The target is a HAD family phosphatase from a Saprospiraceae bacterium; the sequence shown may be one domain of it.

Target sequence: MIRNIIFDFGGVLLDIDMKRTYDILAKQLKQSMTFPDIPDELREVVVAFETGNMSVENFIWNIQNMCPDPKPQGYDVITAWNAMLIGWNTEKFNFLKQLRNHYQTYILSNTNQLHIEWVRRDLLKNHGINDFERTYFDKVYYSFEIGKHKPSPDIYRYVLDDAGLAAEETLFIDDSIVNIQSAANLGIHVYHHDPNKNLIEIFDKNGWFVNGK
Starting binder sequence: MSSEEEIREFRIKFGGGILPSDFIDMLEKEDLLTEEKKEKLKAAKKLAEKLAKGEEVDEDEKNAAFLKIIKVYNSLSEEEQKRIEDVADEKLSQ

In silico complex, binder last:
């Protein structure tokens, strides 16, 4: 019996387009790249930022140093980095409230300080939603706050232990097959979400997960 | 409100994407700093410039500098605050 649902954020709850960011970064760095095939140096910087091992300021400085002269300004790097963030279907907020009648709900996201600050500002400014994490979820887990990253097994174990969840009672929803396979190997129930499909459709009208077998 | 919460709220207001050095520079360019306020920010500006160059800075010193910047921002009138917020939004919308 599923009692708990852990949601990925980007590509599941938040609409994103990685191409928007990495096309701009390719131009700024004057390097050919297509996500997820990005230069190893850039990947290392992104992972350090997404695991809390690099400050916002150092992240921006590292990106600038990868660029030829004249280097982009800090806000040009931040704008490029945030360009992947598209937005929301607000229908999901009523849906998330309904799910909490039946499930404990969580976010588990590979993310960073800049993206979460953008999200908080956008939800407050454009949707009147303050403190979305506490409003819609029992707890949120961000990689940069935990110091761990999907698909490493230790991030899933951390979440299960911290929240007191049994793997066999927990559903993990993510759009990355690698993240899904890692969670499944720990005995967590999984749903590999297609970002082009409406997430709400895997639940019935009352908010119960029906599994699109 | 804790210092961490205060810094977080300030960062959300400015889209999370303005470096402290850029924010001080924006305040100066908009002529929003008296000589007294410039003096209050002198040490914070030096530290913000070190951060923008990728230098390692003690976390407590970084937070203290940020809180000084926030204190000066909070001392501005509502109209002045709105003006600097609009400038920041314009920079982040490009």
């Amino acid at each position: 019996m599923i009692r708990n649902i852990i949601f990925d954020f980007g590509g599941v709850l938040l609409d994103i387009d990685m191409k928007r960011t990495y096309d701009i970064l390719a131009k700024q760095l004057k390097q050919s790249m297509t996500f997820p095939d990005i230069p190893d140096e850039l990947r290392e910087v992104v992972v350090a930022f997404e695991t809390g091992n690099m400050s916002v300021e150092n992240f921006i400085w590292n990106i600038q140093n990868m660029c030829p002269d004249p280097k982009p300004q800090g806000y040009d790097v931040i704008t490029a980095w945030n360009a992947m963030l598209i937005g929301w279907n607000t229908e999901k907020f009523n849906f998330l409230k309904q799910l909490r009648n039946h499930y404990q709900t969580y976010i588990l996201s590979n993310t960073n300080q800049l993206h979460i600050e953008w999200v908080r500002r956008d939800l407050l400014k454009n949707h009147g939603i303050n403190d979305f994490e506490r409003t819609y979820f029992d707890k949120v887990y961000y990689s940069f706050e935990i110091g761990k990253h999907k698909p490493s097994p230790d991030i899933y174990r951390y979440v299960l232990d911290d929240a007191g969840l049994a793997a066999e009672e927990t559903l993990f929803i993510d759009d990355s097959i690698v993240n899904i396979q890692s969670a499944a190997n720990l005995g967590i129930h999984v749903y590999h979400h297609d970002p082009n499909k409406n997430l709400i459709e895997i639940f019935d009208k009352n908010g119960w997960f029906v599994n699109g077998k | 409100m804790s210092s961490e919460e205060e810094i977080r709220e300030f960062r959300i207001k400015f889209g999370g994407g303005i470096l402290p050095s850029d924010f001080i520079d924006m305040l100066e360019k908009e002529d929003l700093l008296t000589e007294e306020k410039k003096e209050k920010l002198k040490a914070a500006k030096k530290l913000a410039e070190k951060l923008a160059k990728g230098e390692e800075v003690d976390e407590d010193e970084k937070n203290a500098a940020f809180l000084k910047i926030i204190k000066v921002y909070n001392s501005l009138s509502e109209e002045e605050q709105k003006r600097i917020e609009d400038v920041a939004d314009e920079k982040l919308s490009q």

Every structure and every outcome here is computed by a prediction model, and none has been checked in the laboratory.

Q: The starting design is the first incumbent. Lys91 of the binder lies in its fifth and last helix. Does a Lys91Glu substitution tend to improve or spoil predicted binding to the target?

A: It is predicted to spoil it, so Lys91 stays. In the incumbent, Lys91 packs against the target's Tyr75, and Glu91 does the same in the variant. The substitution reverses the side chain's charge, which may matter here, but the listed contacts do not show how.

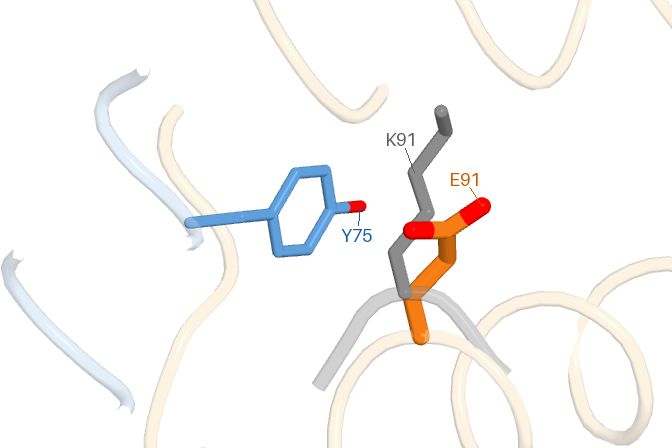
Lys91Glu in close-up, with the old side chain gray, the new one orange and the target's Tyr75 blue. Dashes in these pictures mark polar contacts in a single prediction; a bond that most other predictions lack is treated as absent in the text.

Q: Ile12 sits in the binder's first helix. Claim: the Ile12Asp variant is a better binder than the incumbent. Agree or disagree?

A: Disagree; the model expects it to bind worse, and the incumbent stands. Ile12 packs against the target's Arg120 and Arg121. Asp12 forms a salt bridge with Arg120, but it also brings its negative charge close to the target's Glu117. Nearby, the binder's Leu19 gives up its packing on the target's Glu57 and gains some on Ile78. A likely reading is that the new salt bridge does not repay the lost nonpolar contact and the added repulsion.

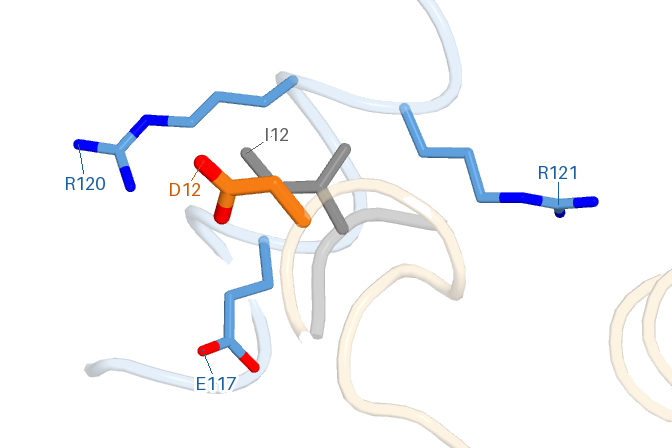
Ile12Asp in close-up, with the target's Glu117, Arg120 and Arg121.

Q: One position earlier in the same helix is Arg11. Rank the Arg11Glu variant against the incumbent: which is predicted to bind the target more strongly?

A: The incumbent is predicted to bind more strongly, and it is kept. Its Arg11 packs against the target's Glu117 and forms a salt bridge with it. In the variant, the model cannot place Glu11 with any certainty. The probable cause is charge: a negative side chain replaces a positive one beside a negative target residue, so attraction gives way to repulsion.

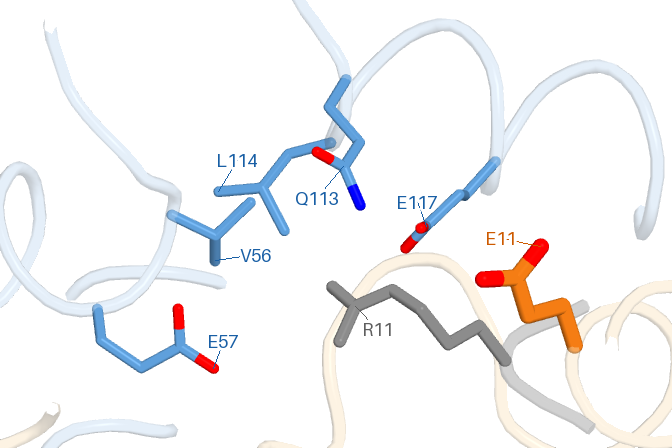
Arg11Glu in close-up, with the target's Val56, Glu57, Gln113, Leu114 and Glu117.

Q: Ala88 is in the fifth helix. What verdict does the Ala88Val substitution get for predicted binding?

A: Favourable; predicted binding goes up, and Val88 is carried forward in a new incumbent. Neither Ala88 nor Val88 makes a steady contact with the target. The one recorded change is elsewhere: Met26, in the binder's second helix, now packs against the target's Tyr75. The benefit therefore looks indirect, and the contacts do not reveal how a slightly larger nonpolar side chain at position 88 brings it about.

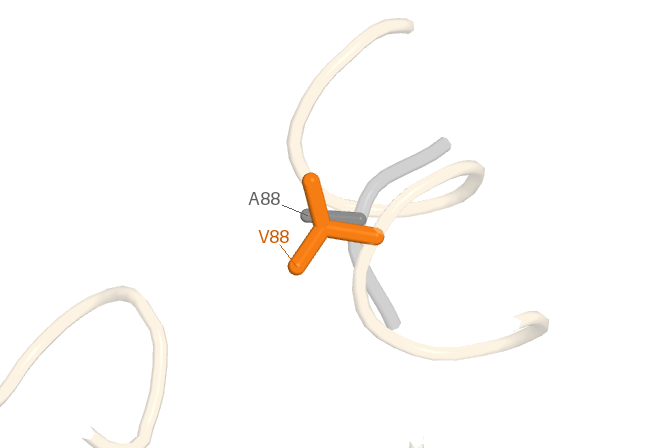
Ala88Val in close-up; no target residue is close enough to be drawn.

Q: Now take Met26 itself, with Val88 in place. Does the Met26Phe variant retain less predicted affinity for the target than the incumbent?

A: No, it is predicted to hold more, and Phe26 joins Val88 in the incumbent. Both side chains pack against the target's Tyr75, so the partner is unchanged and only the character of the contact differs. Phe offers an aromatic ring to an aromatic residue, a pairing that plausibly suits this spot better than the flexible chain of Met.

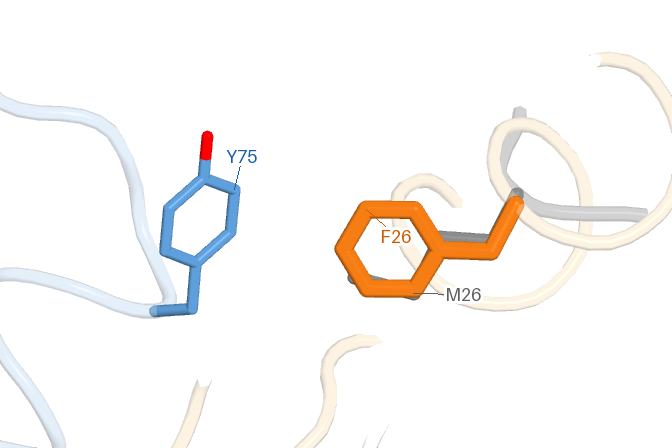
Met26Phe in close-up, with the target's Tyr75.

Q: Leu67 belongs to the binder's fourth helix. Does Leu67Lys impair the predicted binding of this binder?

A: Yes, binding is predicted to be impaired, and Leu67 remains. Neither the old side chain nor the new one has a steady contact with the target, so the interface does not explain the result. Exchanging a nonpolar side chain for a charged one may disturb the binder itself, though that is only a guess.

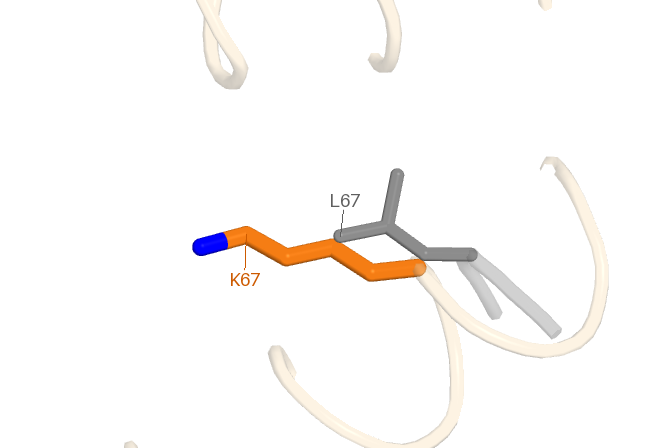
Leu67Lys in close-up; no target residue is close enough to be drawn.

Q: Glu56 lies in a loop of the binder. Does the Glu56Arg substitution tend to improve or spoil predicted binding?

A: It is predicted to spoil it, and the incumbent is unchanged. Glu56 hydrogen-bonds to the target's Asn58, whereas Arg56 finds no steady partner on the target. The loss of that polar contact is the simplest explanation, since nothing recorded takes its place.

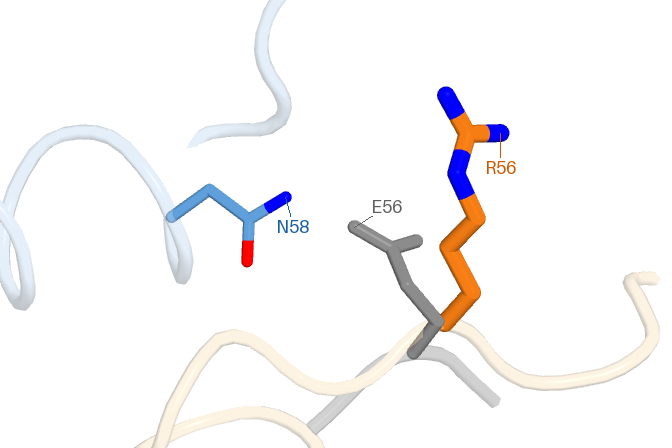
Glu56Arg in close-up, with the target's Asn58.

Q: Return to position 11, where the incumbent has Arg. Claim: the Arg11Val variant is a better binder than the incumbent. Agree or disagree?

A: Disagree; it is predicted to bind far worse, and Arg11 stays. Val11 still packs against the target's Glu117, but an uncharged side chain cannot keep the salt bridge. Elsewhere, the binder's Leu92 gains packing on the target's Arg121. The missing charge pairing probably contributes to the drop, although the contacts do not account for its size.

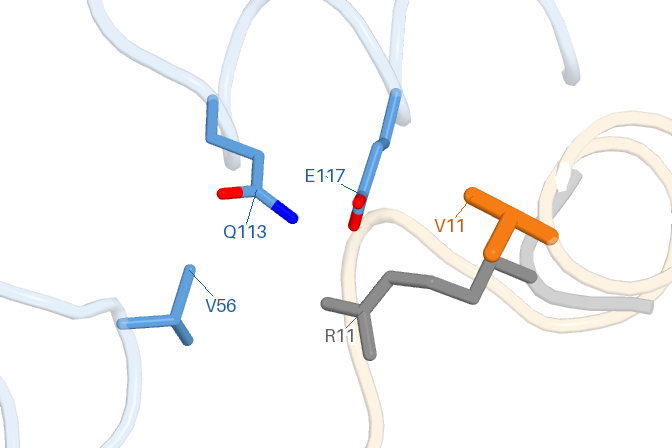
Arg11Val in close-up, with the target's Val56, Gln113 and Glu117.

Q: Suppose the same residue becomes His. Rank Arg11His against the incumbent: which is predicted to bind more strongly?

A: The incumbent is again predicted to be the stronger, and it is retained. His11 makes only slight contact with the target's Glu117, in place of Arg11's packing and salt bridge. The hydrogen bond between the binder's Glu56 and the target's Asn58 disappears as well. His is shorter than Arg and often uncharged near neutral pH, so it is likely a poor stand-in here.

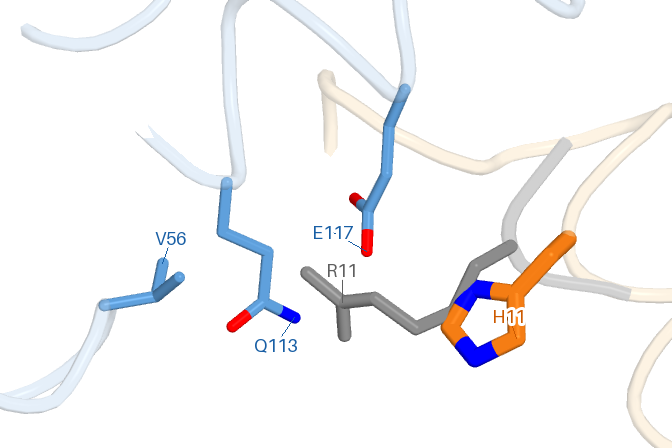
Arg11His in close-up, with the target's Val56, Gln113 and Glu117.

Q: Gly54 is in the loop that follows the binder's third helix. What verdict does Gly54Phe get for predicted binding?

A: Strongly unfavourable; predicted binding falls a long way, and Gly54 is kept. Gly54 lightly touches the target's Asn58 and Trp61, while Phe54 reaches only Asn58, and just as lightly. Around it, three links to the target vanish: Lys53's backbone hydrogen bond to Trp61, Glu56's hydrogen bond to Asn58 and Lys62's salt bridge with Glu57. In exchange, Arg8 forms a salt bridge with the target's Glu133, and Ala52 packs on Glu57 and makes a backbone hydrogen bond to Asn58. A large ring where there was no side chain probably forces this rearrangement.

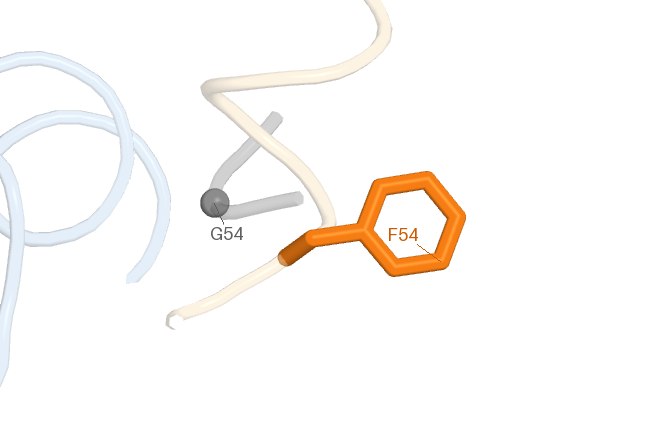
Gly54Phe in close-up, with the old binder laid onto the new pose; no target residue is close enough to be drawn.

Q: Another glycine, Gly16, sits in the loop after the first helix. Does the Gly16Arg variant retain less predicted affinity than the incumbent?

A: Yes, it is predicted to retain far less, so Gly16 stays. Gly16 lightly touches the target's Leu114 and Glu117. Arg16 packs against the target's Trp118, and the neighbouring Gly17 gains a backbone hydrogen bond to Glu117. On contacts alone this looks like a gain, so they do not explain the result. Perhaps the loop has little room for so large a side chain.

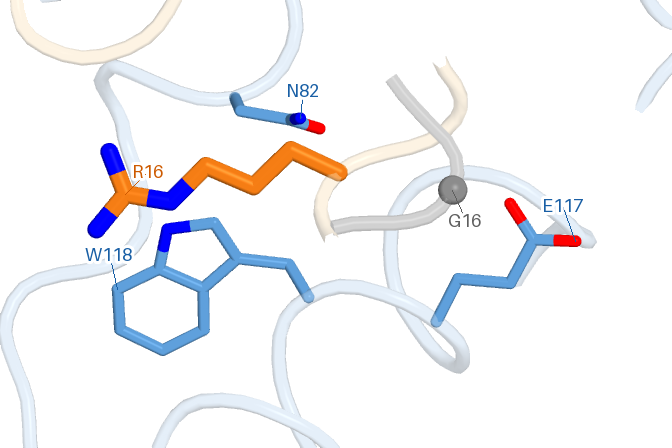
Gly16Arg in close-up, with the target's Asn82, Glu117 and Trp118.

Q: Ile18 is in the same loop. Does Ile18Glu impair the predicted binding of this binder?

A: Yes, binding is predicted to be badly impaired, and Ile18 remains. Ile18 only lightly touches the target's Ile78, yet the substitution comes with a shift of the whole pose. Arg11 loses its salt bridge with the target's Glu117, and Leu19 loses its packing on Glu57 and Ile60. The replacements are backbone hydrogen bonds from Glu18 to Glu57 and from Phe14 to Tyr75, with Asp22 packing on Gly74 and Ala52 on Glu57. A charged side chain is likely unwelcome beside nonpolar Ile78.

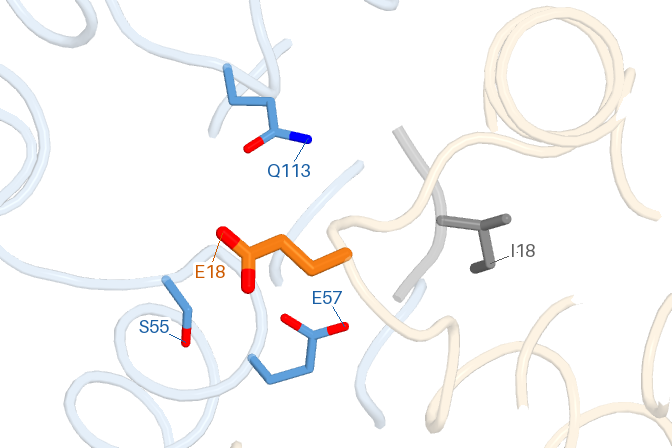
Ile18Glu in close-up, with the old binder laid onto the new pose and the target's Ser55, Glu57 and Gln113.

Q: Position 11 once more, this time with a small side chain. Does Arg11Ala tend to improve or spoil predicted binding?

A: It is predicted to spoil it, and Arg11 is kept. Ala11 has no steady contact with the target, so both the packing on Glu117 and the salt bridge are gone. The hydrogen bond from the binder's Glu56 to the target's Asn58 is lost too. As with the other replacements at this position, the likely common factor is the missing salt bridge.

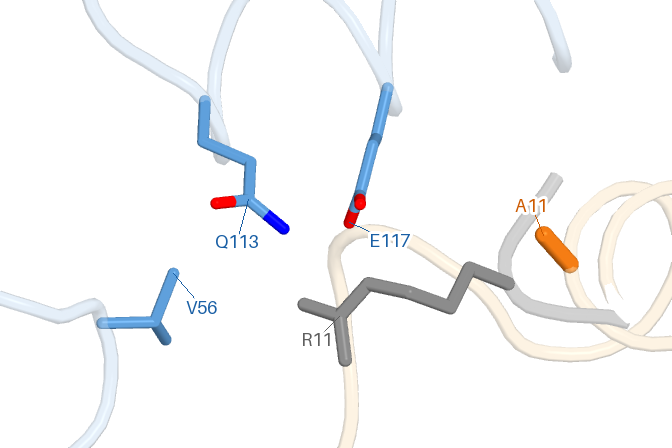
Arg11Ala in close-up, with the target's Val56, Gln113 and Glu117.

Q: Phe14 lies in the loop just past the first helix. Claim: the Phe14Ser variant is a better binder than the incumbent. Agree or disagree?

A: Disagree; it is predicted to bind far worse, and Phe14 stays. Phe14 makes only slight contact with the target's Arg121, and the model is unsure where Ser14 goes. So light a contact hardly accounts for so large a drop. The loss of a big aromatic side chain may also unsettle the binder, but the contacts cannot confirm it.

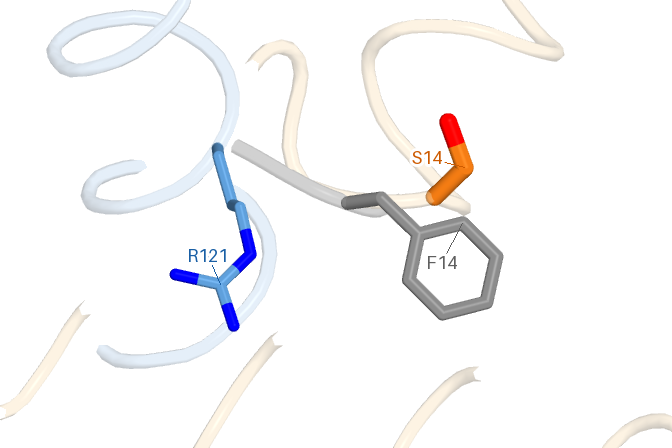
Phe14Ser in close-up, with the target's Arg121.

Q: Ala52 sits in the binder's third helix. Rank Ala52Phe against the incumbent: which is predicted to bind the target more strongly?

A: The incumbent is predicted to bind more strongly, and it stands. Ala52 lightly touches the target's Trp61 and Gln64. Phe52 packs on Glu57 and Trp61 and makes a backbone hydrogen bond to Asn58. Arg8 also gains salt bridges with Asp131 and Glu133, and Leu51 a backbone hydrogen bond to Ser55. Against this, Leu19 loses its packing on Ile60, Lys53 its backbone hydrogen bond to Trp61, and Glu56 its hydrogen bond to Asn58. The added bulk probably costs more in displaced neighbours than it earns.

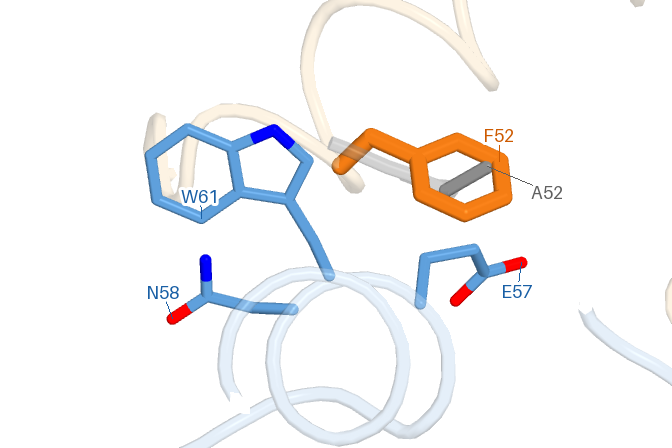
Ala52Phe in close-up, with the old binder laid onto the new pose and the target's Glu57, Asn58 and Trp61.

Q: Back to Ile12 in the first helix. What verdict does Ile12Gln get for predicted binding?

A: Unfavourable; predicted binding goes down, and Ile12 is retained. Instead of packing on the target's Arg120 and Arg121, Gln12 makes slight contact with Arg121, Leu124 and Asn130. A polar side chain, even without a charge, seems a weaker match than nonpolar Ile at this position.

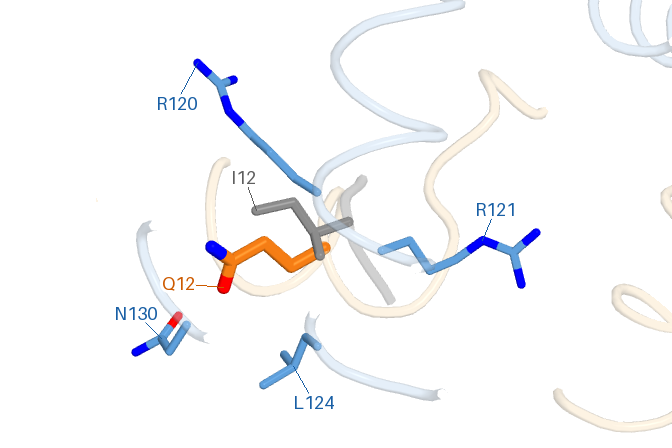
Ile12Gln in close-up, with the target's Arg120, Arg121, Leu124 and Asn130.

Q: Leu19 is in the loop before the second helix. Does the Leu19Ser variant retain less predicted affinity than the incumbent?

A: Yes, it is predicted to retain less, so Leu19 stays. Leu19 packs on the target's Glu57 and Ile60, while Ser19 only grazes Ile60 and Ile78. Ala52 gains packing on Glu57 and Trp61 and a backbone hydrogen bond to Asn58. Meanwhile Lys53's backbone hydrogen bond to Trp61, Glu56's hydrogen bond to Asn58 and Lys62's salt bridge with Glu57 are lost. Ser is probably too small and polar to replace Leu's nonpolar contact.

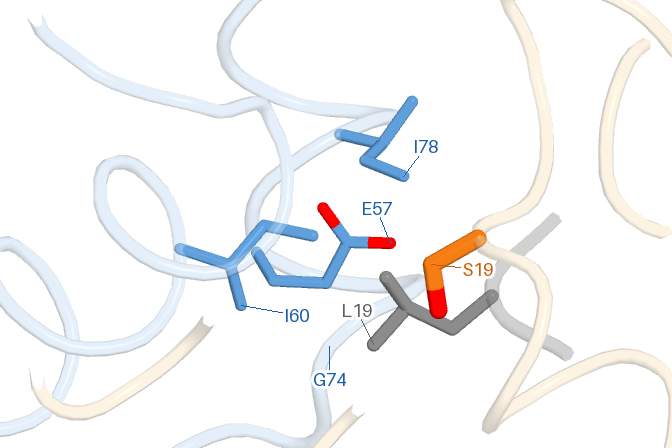
Leu19Ser in close-up, with the target's Glu57, Ile60, Gly74 and Ile78.

Q: Phe66 is in the fourth helix. Does Phe66Tyr impair the predicted binding of this binder?

A: No, it is predicted to improve binding, and Tyr66 is carried forward. Phe66 has no steady contact with the target, while Tyr66 lightly touches Glu57. The substitution keeps the aromatic ring and adds a polar hydroxyl group, which may suit a charged neighbour. So slight a contact leaves much of the gain unexplained.

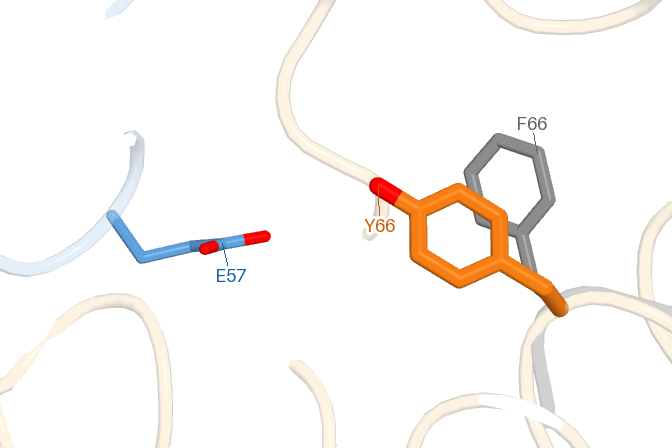
Phe66Tyr in close-up, with the target's Glu57.

The overall best is the starting design with Ala88Val, Met26Phe and Phe66Tyr, and it is predicted to bind far better than the start.

Final binder sequence: MSSEEEIREFRIKFGGGILPSDFIDFLEKEDLLTEEKKEKLKAAKKLAEKLAKGEEVDEDEKNAAYLKIIKVYNSLSEEEQKRIEDVVDEKLSQ

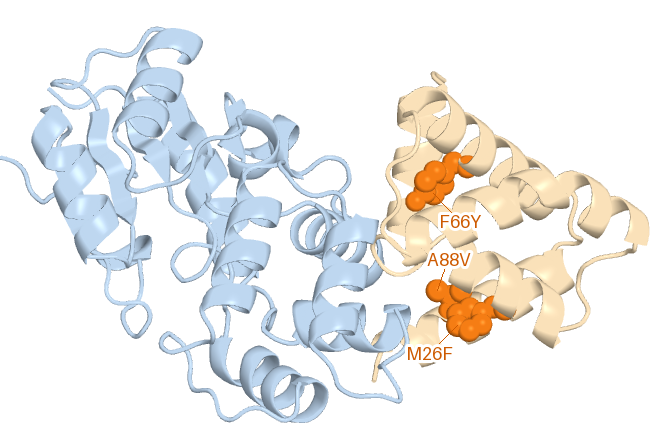
The whole final complex, with the target pale blue, the binder pale orange, and the side chains that differ from the start shown as orange spheres.

What does this target want from a binder? The predictions favor a positive, long side chain at binder position 11, facing the target's Glu117: Glu, Val, His and Ala all do worse there than Arg. Position 12, against the target's Arg120 and Arg121, favors nonpolar Ile over Asp or Gln. Position 19 favors Leu over Ser, packed on the target's Glu57 and Ile60. Position 26 favors an aromatic ring against Tyr75, and position 56 favors Glu, which can hydrogen-bond to Asn58, over Arg.

The loops near the target call for restraint. The predictions favor leaving Gly16 and Gly54 without side chains and keeping Ala52 small, since a bulky substitution at each does worse even where it adds contacts. Ile18 and Phe14 are best left nonpolar, and Lys91 is better not made negative, though the reasons there are less clear. Away from direct contact, Val88, Leu67 and Tyr66 are favored for reasons the interface barely shows. The salt bridges from the binder's Asp89 to the target's Arg121 and Lys125 appear in the final model, but no substitution tests them. Above all, a new contact is not a gain in itself: several variants win one and lose more elsewhere.